The target is a DNA mismatch repair protein from Agromyces, or possibly one domain of it. The site lies mainly on strands and loops, and the binder is an antibody Fv.

Target sequence: MHASVLARPREEFPAEVRGLRLVAAAPDVWRVTARDGAVLGHIDRTIVDGSPRYRARRRSPGRTTLVELGEFWNGRDAVDVFR

Starting Fv: VH: EVKLVESGGGLVQPGGSLTLSCATSGFTFSSYHMYWVRQTPEKRLEWVAYINDNGLLKYYSDAVKGRFTISRDNAKNTLFLQMSRLKSEDTAVYYCARLKDPALGYWGQGTSVTVSS VL: DVVMTQTPLSLPVSLGDQASISCRSSQSVLGSDGNNYLHWYLQKPGQSPKLLIYKASTRLSGVPDRFSGSGSGTDFTLKISRVEAEDLGVYFCSQQVRIHSATFGGGTKLEIK

In silico complex, binder last:
Amino acid sequence: MHASVLARPREEFPAEVRGLRLVAAAPDVWRVTARDGAVLGHIDRTIVDGSPRYRARRRSPGRTTLVELGEFWNGRDAVDVFR
Amino acid sequence: EVKLVESGGGLVQPGGSLTLSCATSGFTFSSYHMYWVRQTPEKRLEWVAYINDNGLLKYYSDAVKGRFTISRDNAKNTLFLQMSRLKSEDTAVYYCARLKDPALGYWGQGTSVTVSS
Amino acid sequence: DVVMTQTPLSLPVSLGDQASISCRSSQSVLGSDGNNYLHWYLQKPGQSPKLLIYKASTRLSGVPDRFSGSGSGTDFTLKISRVEAEDLGVYFCSQQVRIHSATFGGGTKLEIK
């Protein structure tokens, strides 16, 4: 599968989310924000052998370096890391 | 063909150290999470450690936390387990394993570690 | 910590018999996605464990249909409808609700009477 044929559309996050806002930032990448607009981190989805996996990450305060918060079978568990 | 080959086991005294290796081939190693699982002389299977694809996320069982370090060299397609302050309870056959999502579908043949005074 | 309890510890059979192995978890292995993260492995003498069934009931490609898994939540069963000599060994159930770790049952040795 190559994105070069057609740009892949951004998708809504494929799980229900309460108390947080998830906004598509790129294909398979969602920005996680609090109700007050603060950016808490990102969730990305990777397909391995036809199965999705979700990775939660955040920036260290004042840096561009990402901290991996965890890897999950499903998106709901990845979101819960930010609660 | 996915292939996992453990090495580095042996006989060691309590309090000693040992480093296990798992040479891999037949898949893109840098794309996969990896595991160490051990089998005790009583034949119980116990998860030991996990490392994600880029090596930045590591988890350990309570039995080994603080004594064992999992690591990987993605350029050499090799997984490692550095063991220190070994106890008799660490005596086991050690397997490296890879997911066949969502289960551990690929296991090596194992390498034997014996901790004996 | 999720404890996996298998029964029986030893299961003597004659070839052609039906066999049934029970696995119970101390906590639900049902993920938030509705999948049961419960798996079955067979370890033949001198070999490493091999995956047979994942997500409680899905056979790995190449596993004969005489193997079937069932159950949900905390109680699971592996059945072998007609035991063959190649089926002998130790069966383990395992949970992997979290991607990073697994816990295993104590094993059930399937052996000839």
């Amino acid at each position: 599968m190559h994105a070069s044929v057609l740009a892949r559309p951004r998708e809504e996050f494929p799980a229900e989310v309460r108390g947080l806002r998830l906004v598509a930032a790129a294909p398979d990448v969602w920005r996680v924000t609090a109700r007050d607009g603060a950016v808490l981190g990102h969730i990305d989805r990777t397909i391995v052998d036809g199965s999705p996996r979700y990775r939660a990450r955040r920036r260290s305060p004042g840096r561009t370096t990402l901290v991996e918060l965890g890897e999950f079978w499903n998106g709901r568990d990845a979101v819960d890391v930010f609660r | 063909e996915v292939k996992l080959v453990e090495s580095g086991g042996g006989l060691v005294q309590p309090g000693g150290s040992l480093t296990l290796s798992c040479a891999t081939s037949g898949f893109t190693f840098s794309s996969y999470h990896m595991y160490w699982v051990r089998q005790t002389p009583e034949k119980r299977l116990e998860w030991v450690a996990y490392i994600n694809d880029n090596g930045l996320l590591k988890y350990y069982s309570d039995a080994v936390k603080g004594r064992f370090t999992i690591s990987r060299d993605n350029a050499k397609n090799t997984l490692f387990l550095q063991m220190s302050r070994l106890k008799s309870e660490d005596t086991a056959v050690y397997y490296c394993a890879r997911l066949k999502d969502p289960a551990l579908g690929y296991w090596g043949q194992g390498t034997s570690v014996t901790v004996s005074s | 910590d999720v404890v996996m309890t298998q029964t029986p510890l030893s299961l003597p059979v004659s070839l052609g018999d039906q066999a049934s192995i029970s696995c119970r978890s101390s906590q639900s292995v049902l993920g938030s996605d509705g999948n049961n993260y419960l798996h079955w492995y067979l370890q033949k003498p001198g070999q490493s464990p091999k995956l047979l069934i994942y997500k409680a009931s899905t056979r790995l490609s190449g596993v004969p249909d005489r193997f079937s898994g069932s159950g949900s939540g905390t109680d699971f069963t592996l059945k072998i409808s007609r035991v063959e000599a190649e089926d002998l060994g130790v069966y383990f159930c395992s949970q992997q609700v979290r991607i990073h770790s697994a816990t295993f049952g104590g094993g059930t040795k399937l052996e000839i009477k």

The site comprises Val48, Ser51, Arg53 and Glu68 to Phe72 in strands, Asp49, Trp73 and Asn74 in loops, and Arg76 in a helix. Antibody residues are marked HC (heavy chain) or LC (light chain), and unmarked residues are the target's. Numbering is sequential along each chain.

All structures and outcomes are computed, not measured. Each variant is built on and compared with the reference, the best design so far, which is initially the starting Fv.

## HC Tyr50Phe

HC Tyr50, in CDR-H2, only grazes Glu71. Removing its hydroxyl leaves predicted affinity about the same, and the reference stands. The phenylalanine makes no lasting contact, so the hydroxyl appears to contribute little.

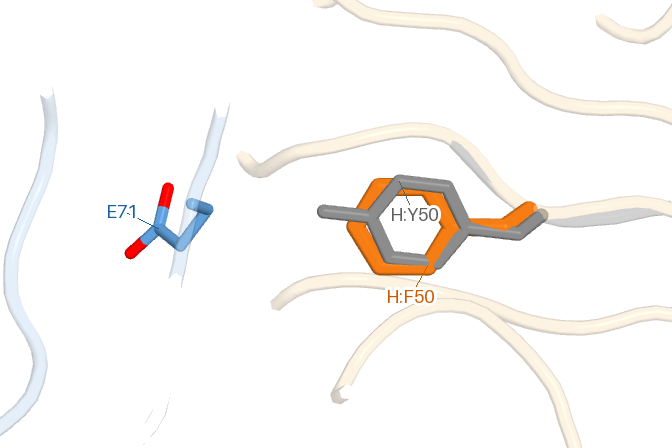
HC Tyr50Phe beside Glu71, with the old side chain in gray, the new one in orange and the target in blue. These views use one predicted model apiece and draw its polar contacts as dashes; the text follows the consensus of the predictions, so the two can differ.

## LC Ile99Val

LC Ile99, in CDR-L3, rests against Glu71 and Trp73. With valine, predicted affinity falls, so isoleucine stays. Valine adds contacts with Arg53 and Phe72 and a backbone hydrogen bond to Glu71, but heavy-chain contacts rearrange and HC Asn52 loses its bond to Glu68. The shorter side chain may draw the loop closer at a cost elsewhere.

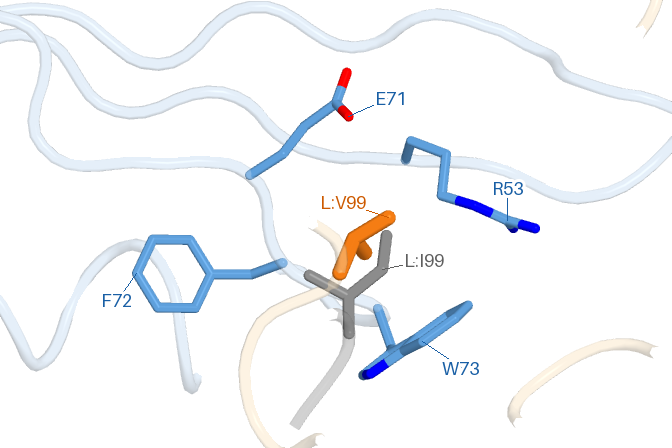
LC Ile99Val with Arg53, Glu71, Phe72 and Trp73.

## LC Asp33Leu

LC Asp33, in CDR-L1, lies against Asn74. Leucine is far inferior by the score and is discarded. No reliable binding mode emerges, perhaps because a hydrophobic group suits this polar neighbor poorly.

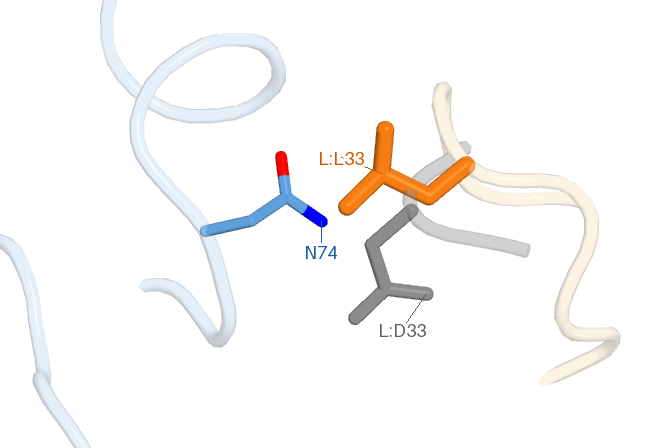
LC Asp33Leu near Asn74.

## LC Gln96Tyr

LC Gln96, in CDR-L3, contacts Trp73 through both packing and a backbone hydrogen bond. The substitution is expected to reduce affinity sharply and is not kept. The complex cannot be placed with confidence, and the rigid ring may crowd the space around Trp73.

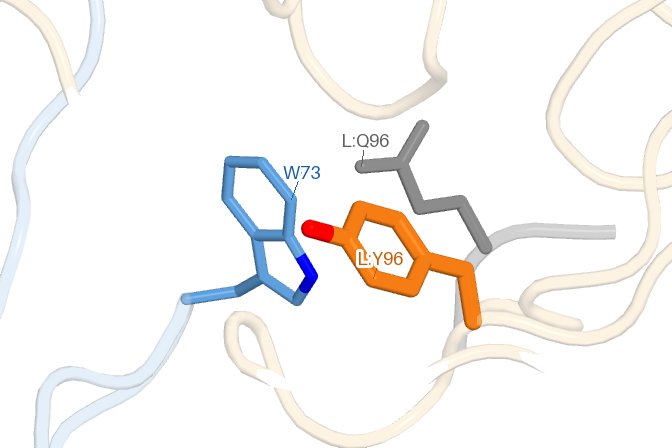
LC Gln96Tyr near Trp73.

## HC Asn54Lys

HC Asn54, in CDR-H2, hydrogen-bonds to Glu68. The predicted effect of lysine is strongly negative, and the reference is unchanged. No dependable pose results. Although lysine could pair with Glu68, its length may be a poor fit, and nearby Arg55 and Arg57 could repel it.

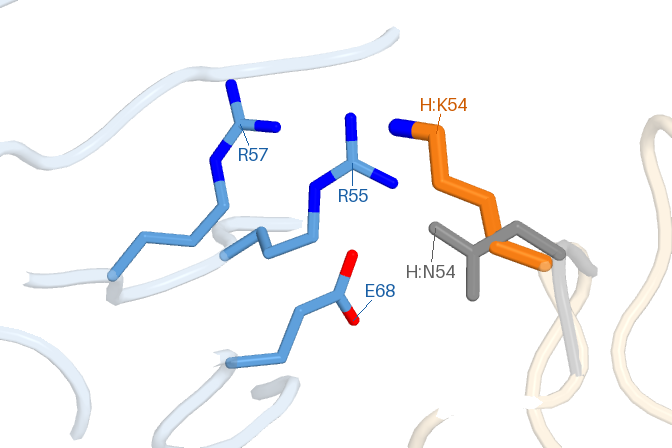
HC Asn54Lys laid onto the reference pose, with Arg55, Arg57 and Glu68.

## LC Tyr37Ile

LC Tyr37, in CDR-L1, packs against Trp73. Predicted affinity falls with isoleucine, so tyrosine is retained. The new side chain scarcely reaches Trp73, suggesting that the ring's reach and flat surface matter.

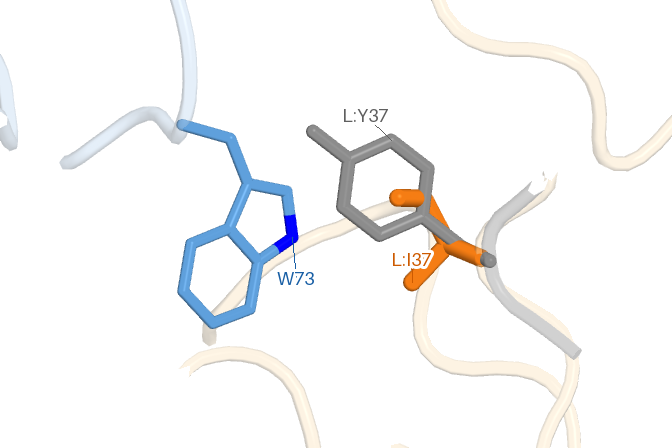
LC Tyr37Ile beside Trp73.

## HC Leu57Asn

HC Leu57, in CDR-H2, lies over Gly70. This variant is inferior by the score and is set aside. Asparagine hydrogen-bonds to Arg55 and Glu71, while HC Tyr32, HC His33 and HC Asn52 lose contacts with Val48, Glu71 and Glu68, respectively. The new bonds may not repay this rearrangement and the cost of shedding water.

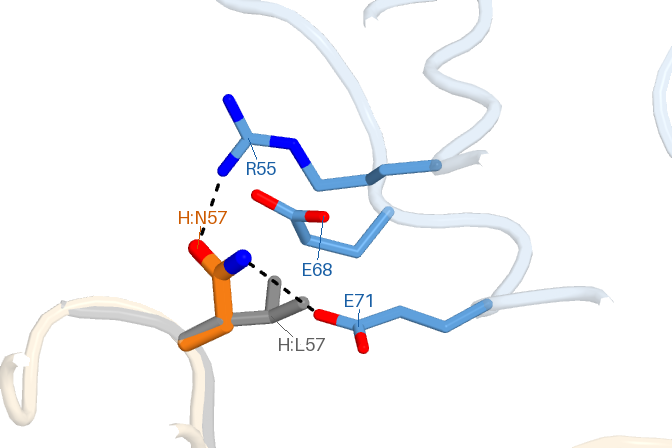
HC Leu57Asn with Arg55, Glu68 and Glu71, the earlier binder laid onto the new pose.

## HC Asn54Tyr

Tyrosine now replaces the asparagine that bonds to Glu68. Predicted affinity falls steeply, and HC Asn54 remains. As with lysine, no credible pose is found. Both replacements are larger, which suggests a need for a compact hydrogen-bonding residue.

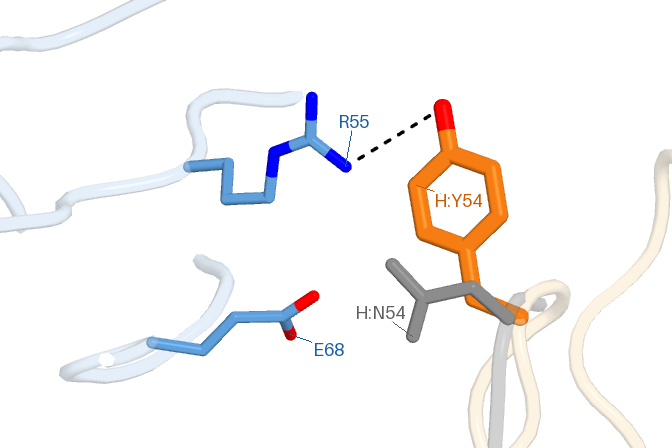
HC Asn54Tyr near Arg55 and Glu68.

## HC Tyr32Met

HC Tyr32, in CDR-H1, packs against Val48 and hydrogen-bonds to Asp49. The predicted effect is positive, and this variant becomes the reference. Methionine makes no persistent contact. Instead, HC Asp101 in CDR-H3 gains packing with Val48 and a backbone hydrogen bond to Asp49, despite their like charges, while the salt bridge from HC Arg98 to Asp49 is lost. Removing the ring may let CDR-H3 settle against this part of the target.

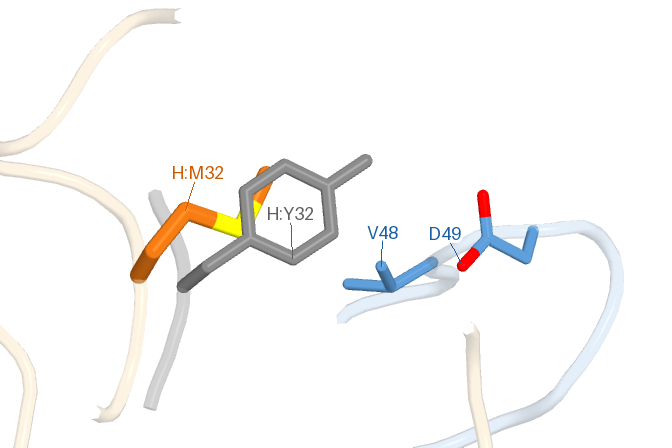
HC Tyr32Met with Val48 and Asp49.

## LC Ile99Phe

In the current reference, LC Ile99 touches Arg53, Glu71 and Trp73. Phenylalanine is expected to enhance affinity and is carried forward with HC Met32. It keeps these contacts and also reaches Phe72, while HC His33 regains packing with Glu71. Valine touched the same four residues, so the advantage probably lies in how fully the larger ring fills the space.

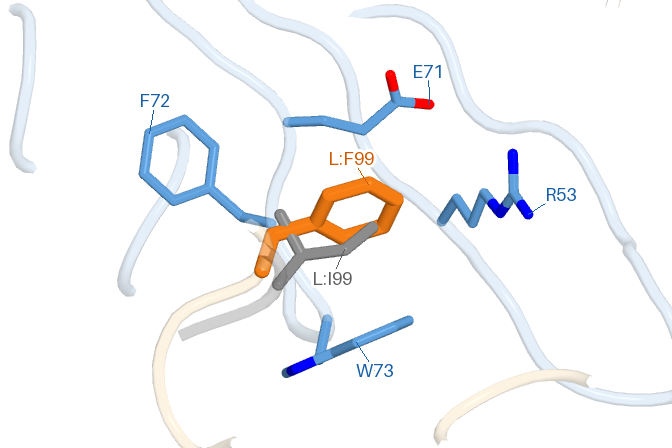
LC Ile99Phe with Arg53, Glu71, Phe72 and Trp73.

## LC Gly31Asn

LC Gly31, in CDR-L1, has no consistent contact with the target. The predicted effect of asparagine is negative, so glycine stays. The new side chain hydrogen-bonds to Asn74 and the Trp73 backbone, but LC Val97 loses its backbone bond to Trp73 and HC Leu56 leaves Glu68. The added bonds seem to displace more useful interactions.

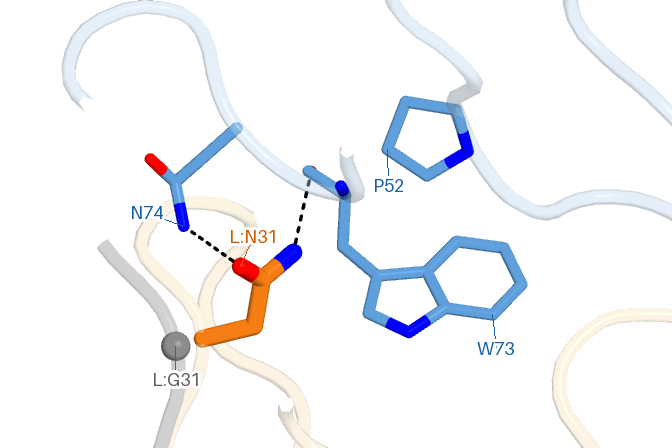
LC Gly31Asn with Pro52, Trp73 and Asn74, the earlier binder laid onto the new pose.

## HC Leu57Met

HC Leu57 now rests against Glu68. Methionine is expected to reduce affinity and is not adopted. It spreads across Glu68, Leu69 and Gly70, so the contacts do not explain the decline. Since asparagine also fared worse, leucine's branched, nonpolar shape may suit this position.

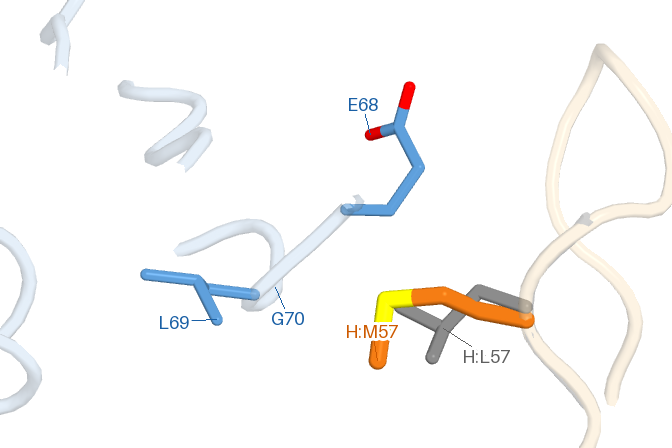
HC Leu57Met along Glu68, Leu69 and Gly70.

## HC Met32Asn

HC Met32 only brushes Arg53. Asparagine is superior by the score and enters the reference alongside LC Phe99. It has no stable target contact, and HC His33 loses a hydrogen bond to Glu71, so the contacts offer no clear explanation. A smaller polar residue may simply be easier to accommodate, consistent with the earlier gain on removing tyrosine.

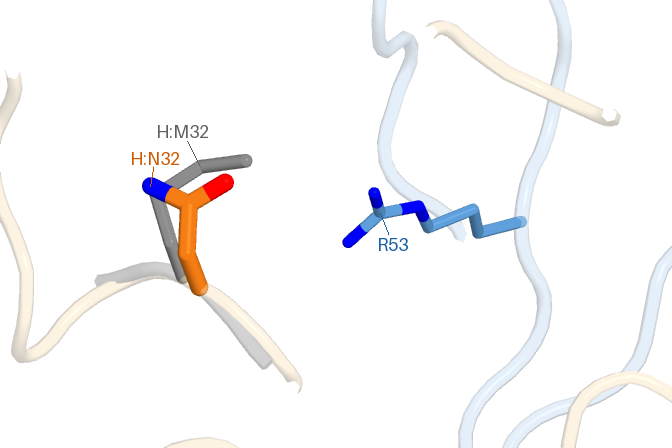
HC Met32Asn near Arg53.

## LC Leu30Val

LC Leu30, in CDR-L1, makes no sustained contact with the target. The predicted effect is neutral, and leucine is kept. Valine also stays clear of the target, which probably accounts for the tolerance.

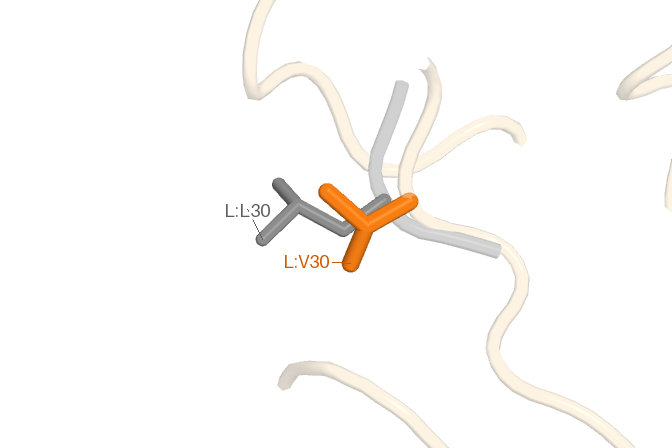
LC Leu30Val, with no target residue close enough to be drawn.

## HC His33Met

HC His33, in CDR-H1, packs against Glu71. The variant is comparable by the score, so the reference holds. Methionine preserves the packing, and HC Tyr50 and HC Asn52 gain hydrogen bonds to Glu71 without net benefit. Either side chain seems able to cover this glutamate.

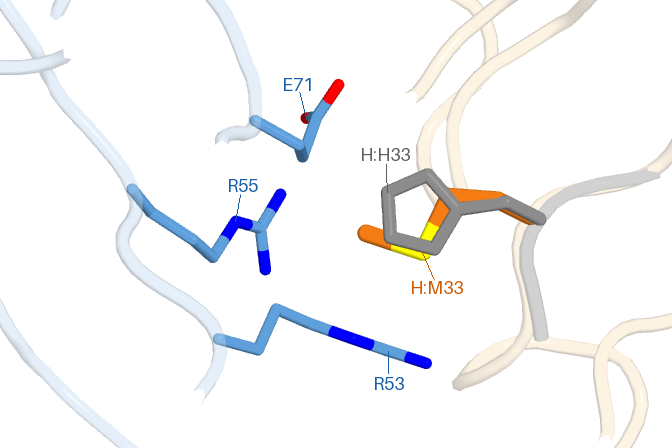
HC His33Met with Arg53, Arg55 and Glu71.

## HC Pro102Gln

HC Pro102, in CDR-H3, sits against Trp73. Predicted affinity is essentially unchanged, and proline remains. Glutamine still touches Trp73 and adds packing with Ser51 and Pro52 and a backbone hydrogen bond to Ser51. However, HC Asp101 loses its Val48 contact and its bond to Asp49, so gains and losses may cancel.

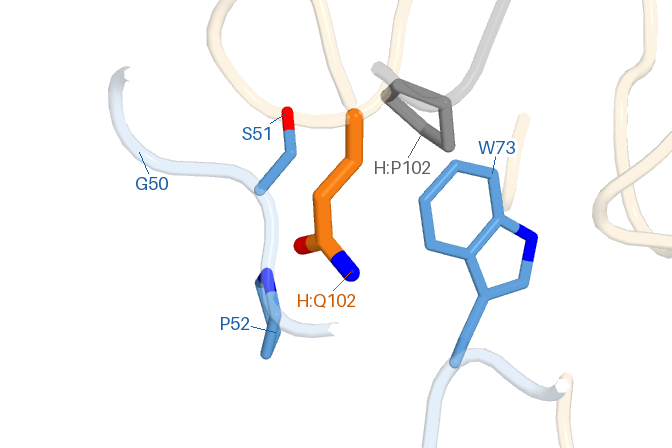
HC Pro102Gln with Gly50, Ser51, Pro52 and Trp73.

## Final design and preferences of the site

The best design carries HC Tyr32Asn + LC Ile99Phe. It is far superior to the starting Fv by the score, and its predicted interface is moderately confident.

Final Fv: VH: EVKLVESGGGLVQPGGSLTLSCATSGFTFSSNHMYWVRQTPEKRLEWVAYINDNGLLKYYSDAVKGRFTISRDNAKNTLFLQMSRLKSEDTAVYYCARLKDPALGYWGQGTSVTVSS VL: DVVMTQTPLSLPVSLGDQASISCRSSQSVLGSDGNNYLHWYLQKPGQSPKLLIYKASTRLSGVPDRFSGSGSGTDFTLKISRVEAEDLGVYFCSQQVRFHSATFGGGTKLEIK

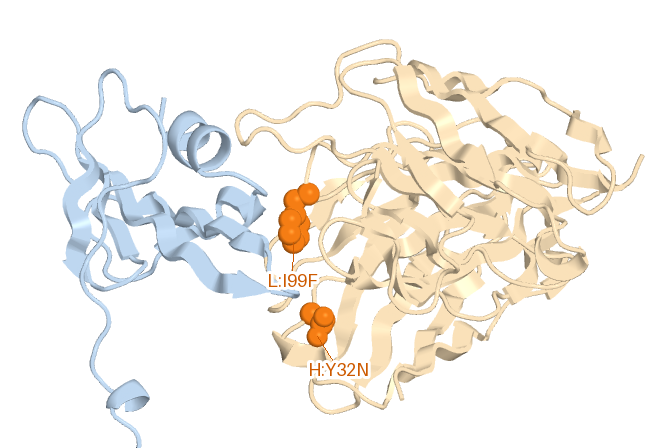
The final complex, with the target in pale blue, the binder in pale orange and the substituted side chains as orange spheres.

The predictions favor an interface centered on Trp73. It is enclosed by HC Leu99, HC Asp101, HC Pro102, LC Tyr37, LC Gln96 and LC Phe99, with backbone hydrogen bonds involving LC Gln96 and LC Val97. Aromatic side chains are preferred at LC 37 and LC 99, but glutamine is preferred to tyrosine at LC 96.

Around this center, the models favor a compact asparagine at HC 54 and leucine at HC 57 against Glu68, and aspartate at LC 33 beside Asn74. HC Asp101 forms a salt bridge with Arg53 and contacts Val48 and Asp49, while HC 32 does best with a small polar residue that stays off the target. HC 33, HC 50, HC 102 and LC 30 tolerate the substitutions tried.

The predictions argue against larger residues at HC 54, a hydrophobic residue at LC 33, smaller aliphatic residues at LC 37 or LC 99, and new hydrogen bonds at LC 31 or HC 57 that come at the expense of existing contacts.